User: The target is a class I SAM-dependent methyltransferase from Verrucomicrobiota.

Target sequence: MDFGLGPWFSNRAWQFLSQCAWPGEQGRRGVKWFDRVIRNWRIRKALPHLDKAKRVLDVGCGDGTLMRRLAGDDFIGVGIDPRLAKPQDVPGVQFVRGNFPDDLPACESFEVIAMLAVIEHVPEGAKPAWAVACHRLLGIGGRVVLTVPSPRVDAILAVLRFFRLADGMALEEHHGFNPGEVTPLFESAGFRLATHKTFQLGLNNLFVFTKND

Starting minibinder: MTKEEFKKLLKKNFKDFAKNREYHEKLPKRKKKEFIENGGDLDDPKDYVKFEKSLLPVYREQSKIDDEIEESLFKILGSQEKFWEYVKKYLQ

Computed backbone of the complex, before any changes:
Amino acid sequence: MDFGLGPWFSNRAWQFLSQCAWPGEQGRRGVKWFDRVIRNWRIRKALPHLDKAKRVLDVGCGDGTLMRRLAGDDFIGVGIDPRLAKPQDVPGVQFVRGNFPDDLPACESFEVIAMLAVIEHVPEGAKPAWAVACHRLLGIGGRVVLTVPSPRVDAILAVLRFFRLADGMALEEHHGFNPGEVTPLFESAGFRLATHKTFQLGLNNLFVFTKND
Amino acid sequence: MTKEEFKKLLKKNFKDFAKNREYHEKLPKRKKKEFIENGGDLDDPKDYVKFEKSLLPVYREQSKIDDEIEESLFKILGSQEKFWEYVKKYLQ
């Protein structure tokens, strides 16, 4: 099961976009810029739902960027990612190289759990267990904040091609995960949907769920 | 709406996103330089936290402006769904 930056490139659509950016394309600034813009955009979109919490779990934390932006007085964070590569130390944050949820150390309940561009890469059979684990790990009134990319692969490539960011590449794969599956998944695990918004021109989805008591 | 009208609108939209990005990437860099010049030490955990917290309003403003740029585009076109219909119709 891949989390963090790795799952980005295991999806065949993201694999294709990565190849457009990397192999000698003059669009280094364009495609690397676009990928970085998309990543930073989803972090900034999630921040207002996270930045008042004092105890946060970041599932698929990658290089620790979200944790760096949340750090503060009395802040306690845990970042977990199976592809964790020695992120910069962040005050009050423990980073765990491992698989959510089994490799989390014993810890007190969290106020908020973040899963930014993660759940779409979890095997379908494992997704319910992840939602149940979130419920168990959250305190009273706890929340899950997710982002989930749109499966609009053909439309994404048409826009990239228009701006000359993906020249000469062939697209051969459909995006697999439907964001409409997120709500029933978490409601079945004892959550209620508090917010669902699209952003990035509809290329991405923000979900906020609140734990039922 | 014609193909050429849509392309012109899309280019303006992308330019507006790019301007917002450029402004909000420069501002954190300037704030970091000022923090250090005023005696801040980002290797000190207290100073690191103080500086990072000072950037949260910048990130919120950037996100708000991105939403406004997006909403303006969808208002002109009628909806988000209409935007993607035009992308499929004119760019594929």

Model: All structures and effects on binding discussed here are computed, not measured.

User: Does K11M with L56E improve or worsen binding?

Model: It is predicted to worsen it. In binder helix 1, K11 lies against target F162, whereas methionine meets F163. In helix 2, L56 covers target L47, while glutamate puts a negative charge near target D51. Binder R60 loses its salt bridge to D51, and binder L10 its contact with F163. Charge repulsion plausibly contributes, and the starting design remains the parent.

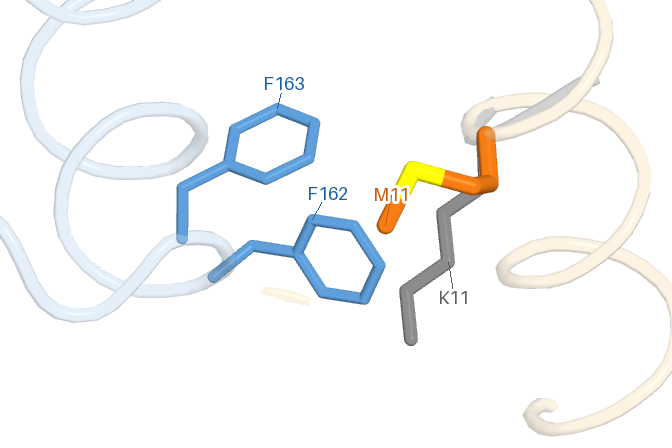
K11M beside target F162 and F163, with the old side chain gray, the new one orange and target residues blue. In every panel, a dashed line is a polar contact in that particular model; the text goes by what most predictions agree on, which may be fewer bonds.

User: Does D66L with Q92F make the association less stable?

Model: No, predicted stability is about the same, so neither is kept. Leucine in helix 2 rests on target W41, as aspartate does. At the binder's tail, phenylalanine trades a hydrogen bond to the target's D154 backbone for packing on R12 and L157. The binder shifts, gaining contacts with target E25 and W33 but loosening its hold on F162 and F163, changes that may cancel.

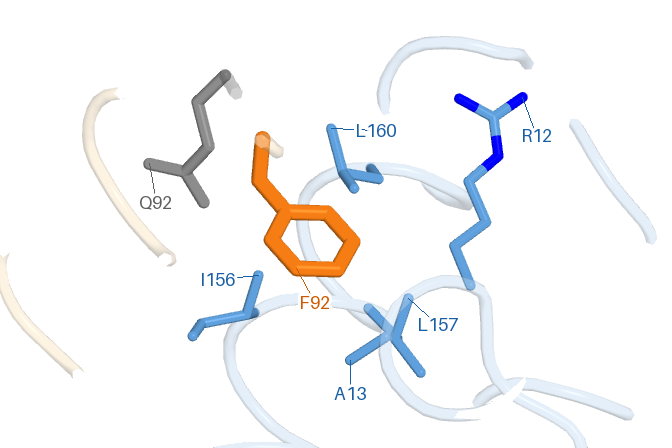
Q92F near target R12 and L157, with the old binder laid onto the new pose.

User: Is Q62M with D66S favourable or unfavourable?

Model: Strongly unfavourable, by prediction. Both helix 2 positions still touch their target partners, R44 and W41 respectively. However, methionine cannot reproduce glutamine's hydrogen bond to R44, and serine offers the tryptophan ring little surface. Either could contribute.

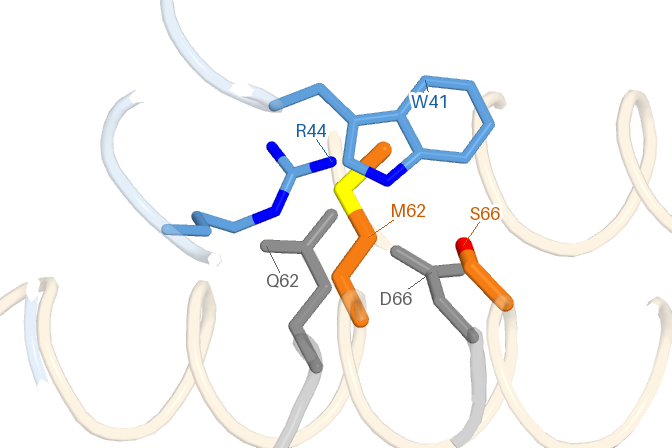
Q62M and D66S with target R44 and W41.

User: Can I order D66A with Q80D without worrying about losing binding?

Model: No, predicted binding drops sharply, and the mutant has no reliable placement on the target. In the parent, D66 touches target W41, while Q80 in helix 3 hydrogen-bonds to target T198 and lies against G202. Shortening both side chains may remove that support.

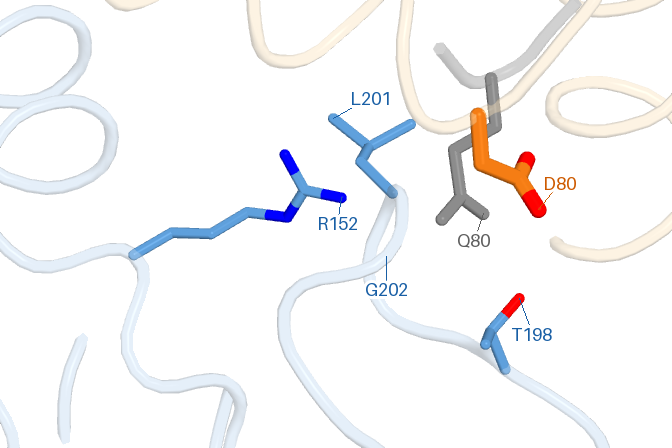
Q80D near target T198 and G202, with the mutant laid onto the parent's pose.

User: Is F17N with P45F better than, worse than or the same as the parent?

Model: Far worse in the prediction, with no dependable binding arrangement. Binder F17 in helix 1 normally packs against target W41 and L201, a hydrophobic setting that seems ill-suited to asparagine. P45 in helix 2 meets target P91, where phenylalanine may be too bulky.

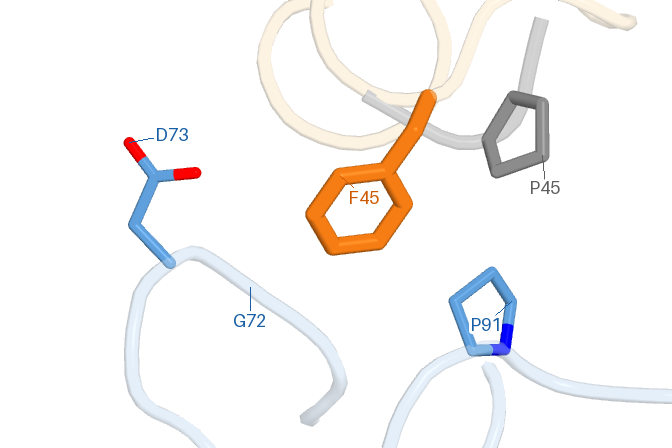
P45F beside target G72, D73 and P91.

User: Does V49I with Q80K improve or worsen binding?

Model: Neither; it looks neutral in the model, and the parent stays. In helix 2, valine touches target A71, G72 and P91, while isoleucine keeps only G72. Lysine at binder position 80 loses the G202 contact but still hydrogen-bonds to target T198, suggesting that another long donor can serve here.

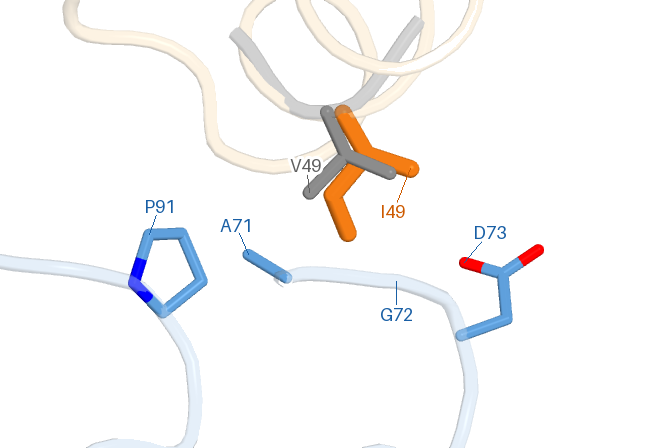
V49I beside target A71, G72, D73 and P91.

User: Does Y59L with E70F make the association less stable?

Model: Yes, much less stable by prediction, and the binding position becomes uncertain. In helix 2 of the parent, Y59 spans target R44, L47 and R69, and E70 hydrogen-bonds to the target backbone at Q200 and L201. Leucine lacks the broad ring and phenylalanine cannot make those bonds, so two likely anchors go together.

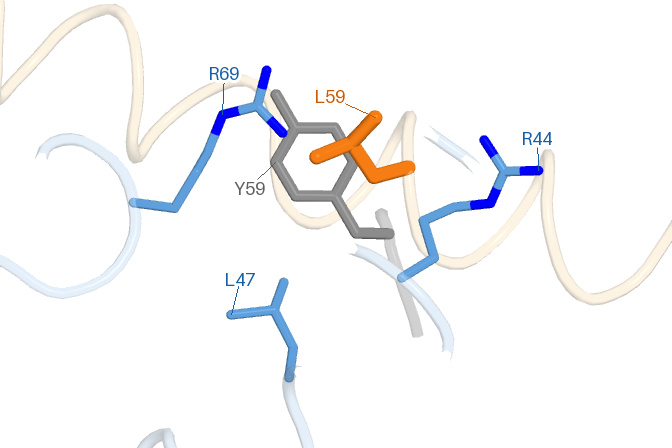
Y59L among target R44, L47 and R69.

User: Is K53Q with D66L favourable or unfavourable?

Model: Neither; predicted binding is about level, so neither is adopted. In helix 2, K53 leans on target A71, whereas glutamine hydrogen-bonds to the backbone of R68, R69 and A71. Binder L66 again meets target W41. The binder moves, and helix 1 exchanges contacts on target F162 and F163 for F16 and C20, perhaps offsetting the new bonds.

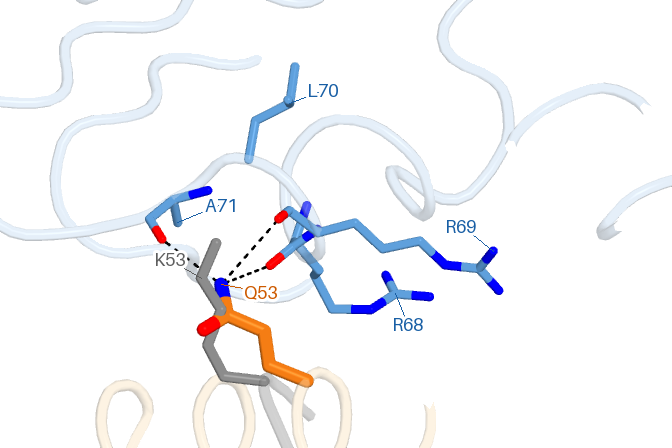
K53Q near target R68, R69 and A71, with the old binder laid onto the new pose.

User: Can I order K7V with F14V without worrying about losing binding?

Model: Yes, binding is expected to hold steady, though the parent stays. These helix 1 valines retain the contacts with target F162 and F163 respectively, so smaller hydrophobic groups seem sufficient. Elsewhere, binder R60 gains target P48 and binder W84 loses L201.

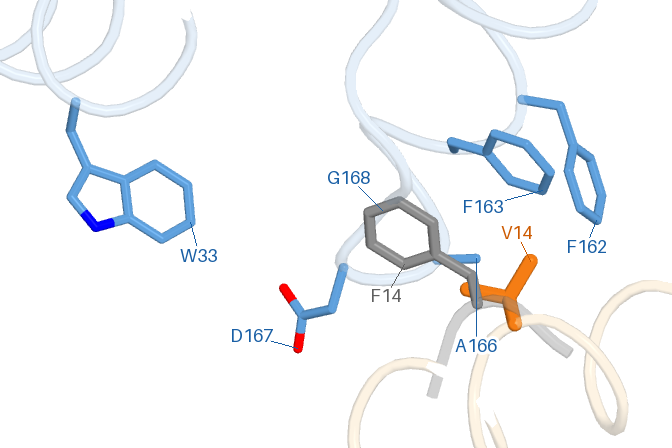
F14V near target W33, F162 and F163.

User: Is V49K with Q62N better, worse or the same?

Model: Worse, according to the prediction. Of valine's target partners, lysine keeps only G72. The shorter asparagine still touches target R44 but no longer hydrogen-bonds to it. Binder F17 and P45 also lose target L201 and P91. Since I49 shows the same narrowing to G72 in a neutral mutant, these other losses may matter more.

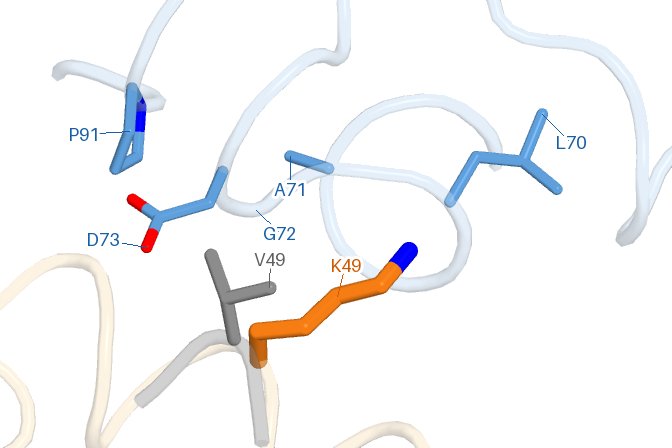
V49K beside target A71, G72 and P91.

User: Does L10M with N13E improve or worsen binding?

Model: It worsens predicted binding. In helix 1, L10 contacts both target F162 and F163, but methionine holds only F163. N13 grazes target L201, and glutamate finds no stable partner. Binder F17 also loses L201, and binder Q62 its hydrogen bond to R44, apparently outweighing new contacts with target P48 and Q200.

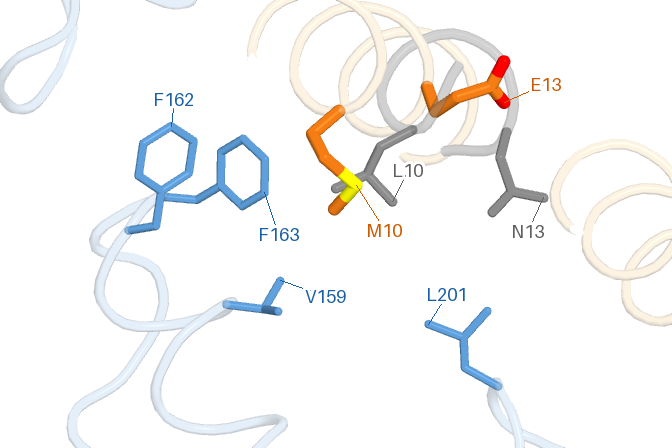
L10M and N13E near target F162, F163 and L201.

User: Does P45A with D66Q make the association less stable?

Model: Yes, it is predicted to be far less stable, with no trustworthy docked structure. The substitutions alter the parent's contacts with target P91 and W41 respectively. Those contacts alone do not explain so large a drop.

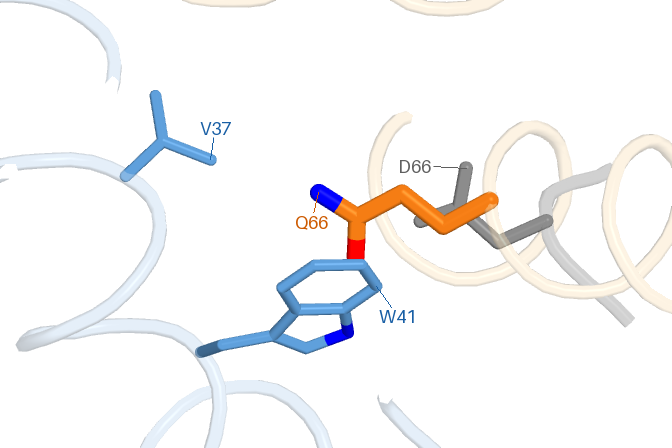
D66Q beside target V37 and W41.

User: Is A18K with S63D favourable or unfavourable?

Model: Favourable in the prediction, and this mutant becomes the parent. In helix 1, A18 has no consistent partner, and lysine just brushes target W22. In helix 2, S63 only skims target R44 and K45, while aspartate packs against both and forms a salt bridge with K45. Matching that positive patch is the likelier explanation, although it is not tested alone. Binder P45 loses target P91.

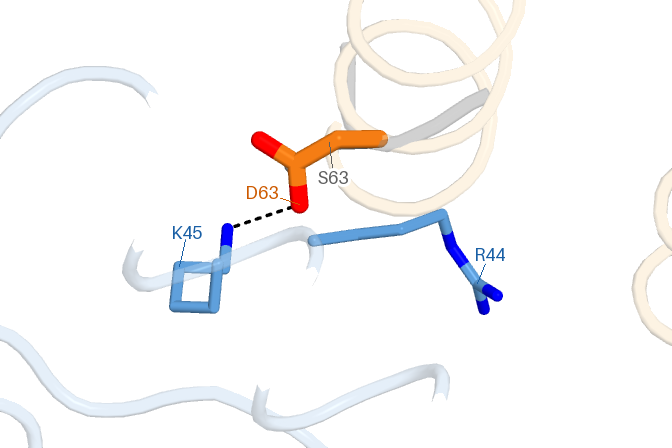
S63D beside target R44 and K45.

User: Can I order V49I with Q62H without worrying about losing binding?

Model: Yes, binding is expected to improve, and both carry forward into the new parent. Isoleucine keeps valine's contacts with target G72 and P91. In the preceding parent, Q62 touches target R44 without its earlier hydrogen bond; histidine both packs and bonds there. That may drive the gain, as V49I is neutral alongside Q80K, though the backgrounds differ.

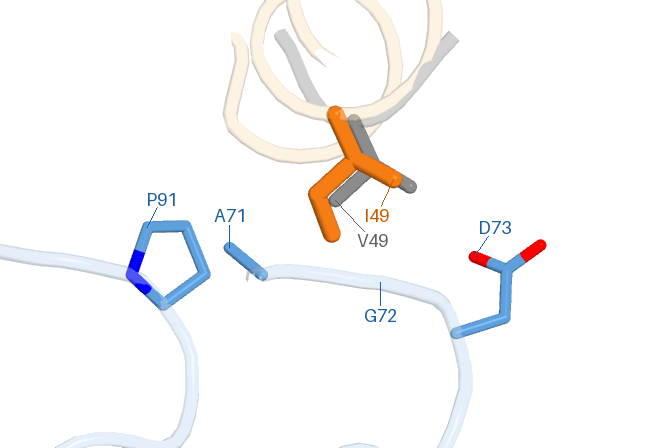
V49I next to target G72 and P91.

User: Is N13D with K32I better than, worse than or the same as this parent?

Model: Worse, as modelled. Both sit in helix 1. Aspartate, like asparagine, hardly reaches target L201. K32 has no lasting target contact, but isoleucine packs on target F16 and L17, and further contacts form with R12, A13 and A21. Meanwhile, binder F14 loses target V159 and binder F17 loses L201, which may cost more than the new patch returns.

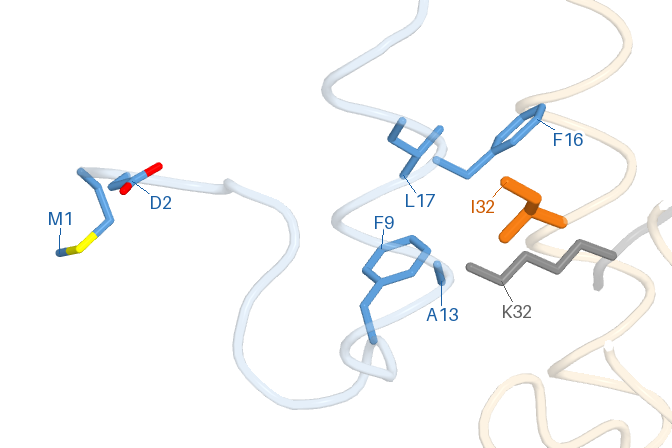
K32I near target F16 and L17.

User: Does K32L with W84A improve or worsen binding?

Model: Neither; it is predicted to be neutral, so the parent stands. In helix 3, W84 lies against target R152, A155 and L203, whereas alanine only grazes R152. Binder L32 reaches target F16 and L17, and the binder shifts, gaining R12, C20 and W22 while its F14 and L91 leave V159. The new contacts may mask the cost of removing tryptophan.

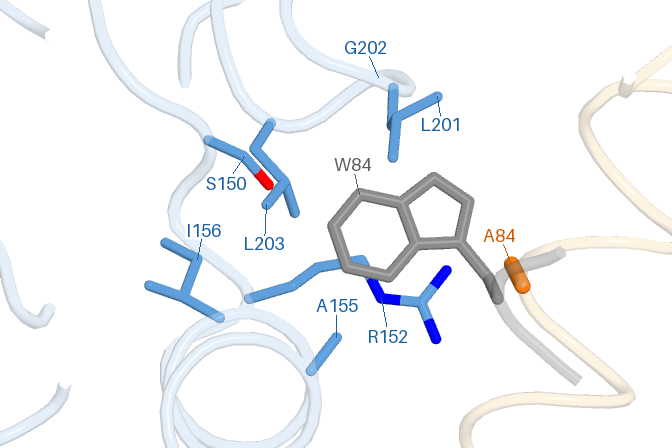
W84A beside target R152, A155 and L203.

User: Does E25H with E52D make the association less stable?

Model: Yes, predicted stability falls steeply. Position 25 in helix 1 has no persistent target contact with either residue. In helix 2, E52 lightly touches target R68 and R69, and aspartate only R68. Binder K53 gains a hydrogen bond to the target's L70 backbone. These small changes leave the drop unexplained.

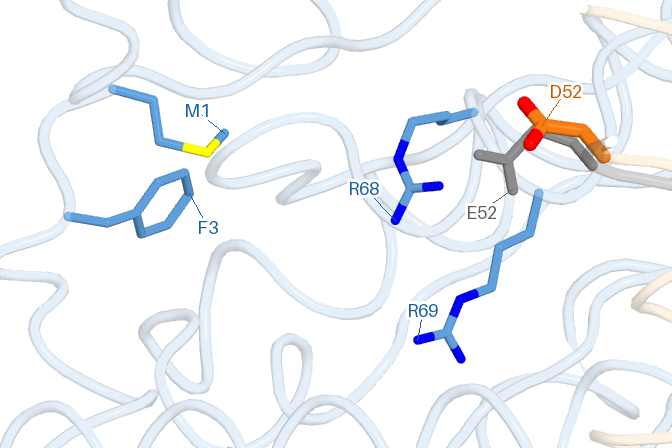
E52D near target R68 and R69.

User: Which design is best overall, and what does this target want?

Model: The best carries A18K, V49I, Q62H and S63D. Its predicted binding is far better than the start's, with a confidently modelled interface.

Final sequence: MTKEEFKKLLKKNFKDFKKNREYHEKLPKRKKKEFIENGGDLDDPKDYIKFEKSLLPVYREHDKIDDEIEESLFKILGSQEKFWEYVKKYLQ

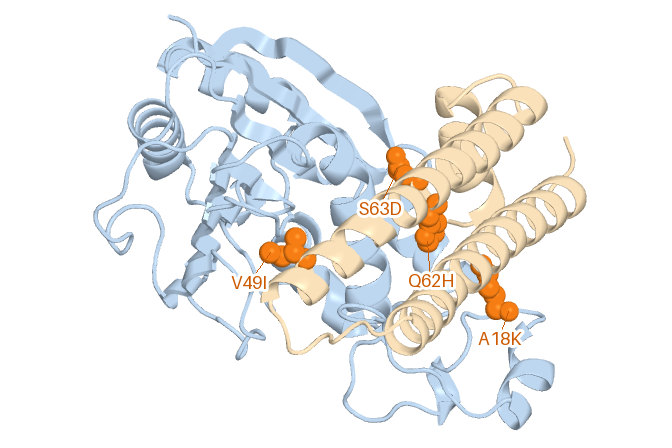
The final complex, with the target pale blue, the binder pale orange and side chains that differ from the start as orange spheres.

The predictions favor acidic residues on binder helix 2 facing the target's positive charges: D63 pairs with K45, D66 with R44, and D67 with K45 and K197. They also favor hydrogen bonds from H62 to target R44, E70 to the Q200 and L201 backbone, and a long donor at binder position 80 to T198. Binder R60 complements target D51.

Hydrophobic packing supplies the rest: binder F17 on target W41 and L201, Y59 across R44, L47 and R69, I49 on G72 and P91, and L10, F14, V87 and L91 around V159, F162 and F163. Binder positions 7 and 14 appear to tolerate valine.

The predictions argue against a negative charge near target D51, methionine or asparagine at binder position 62, and replacing F17, P45, Y59 or E70. At position 66, leucine is tolerated, while serine, alanine and glutamine appear only in much poorer mutants. Extra packing on target F16 and L17 brings no net gain. Because every substitution comes paired, these individual preferences remain inferences.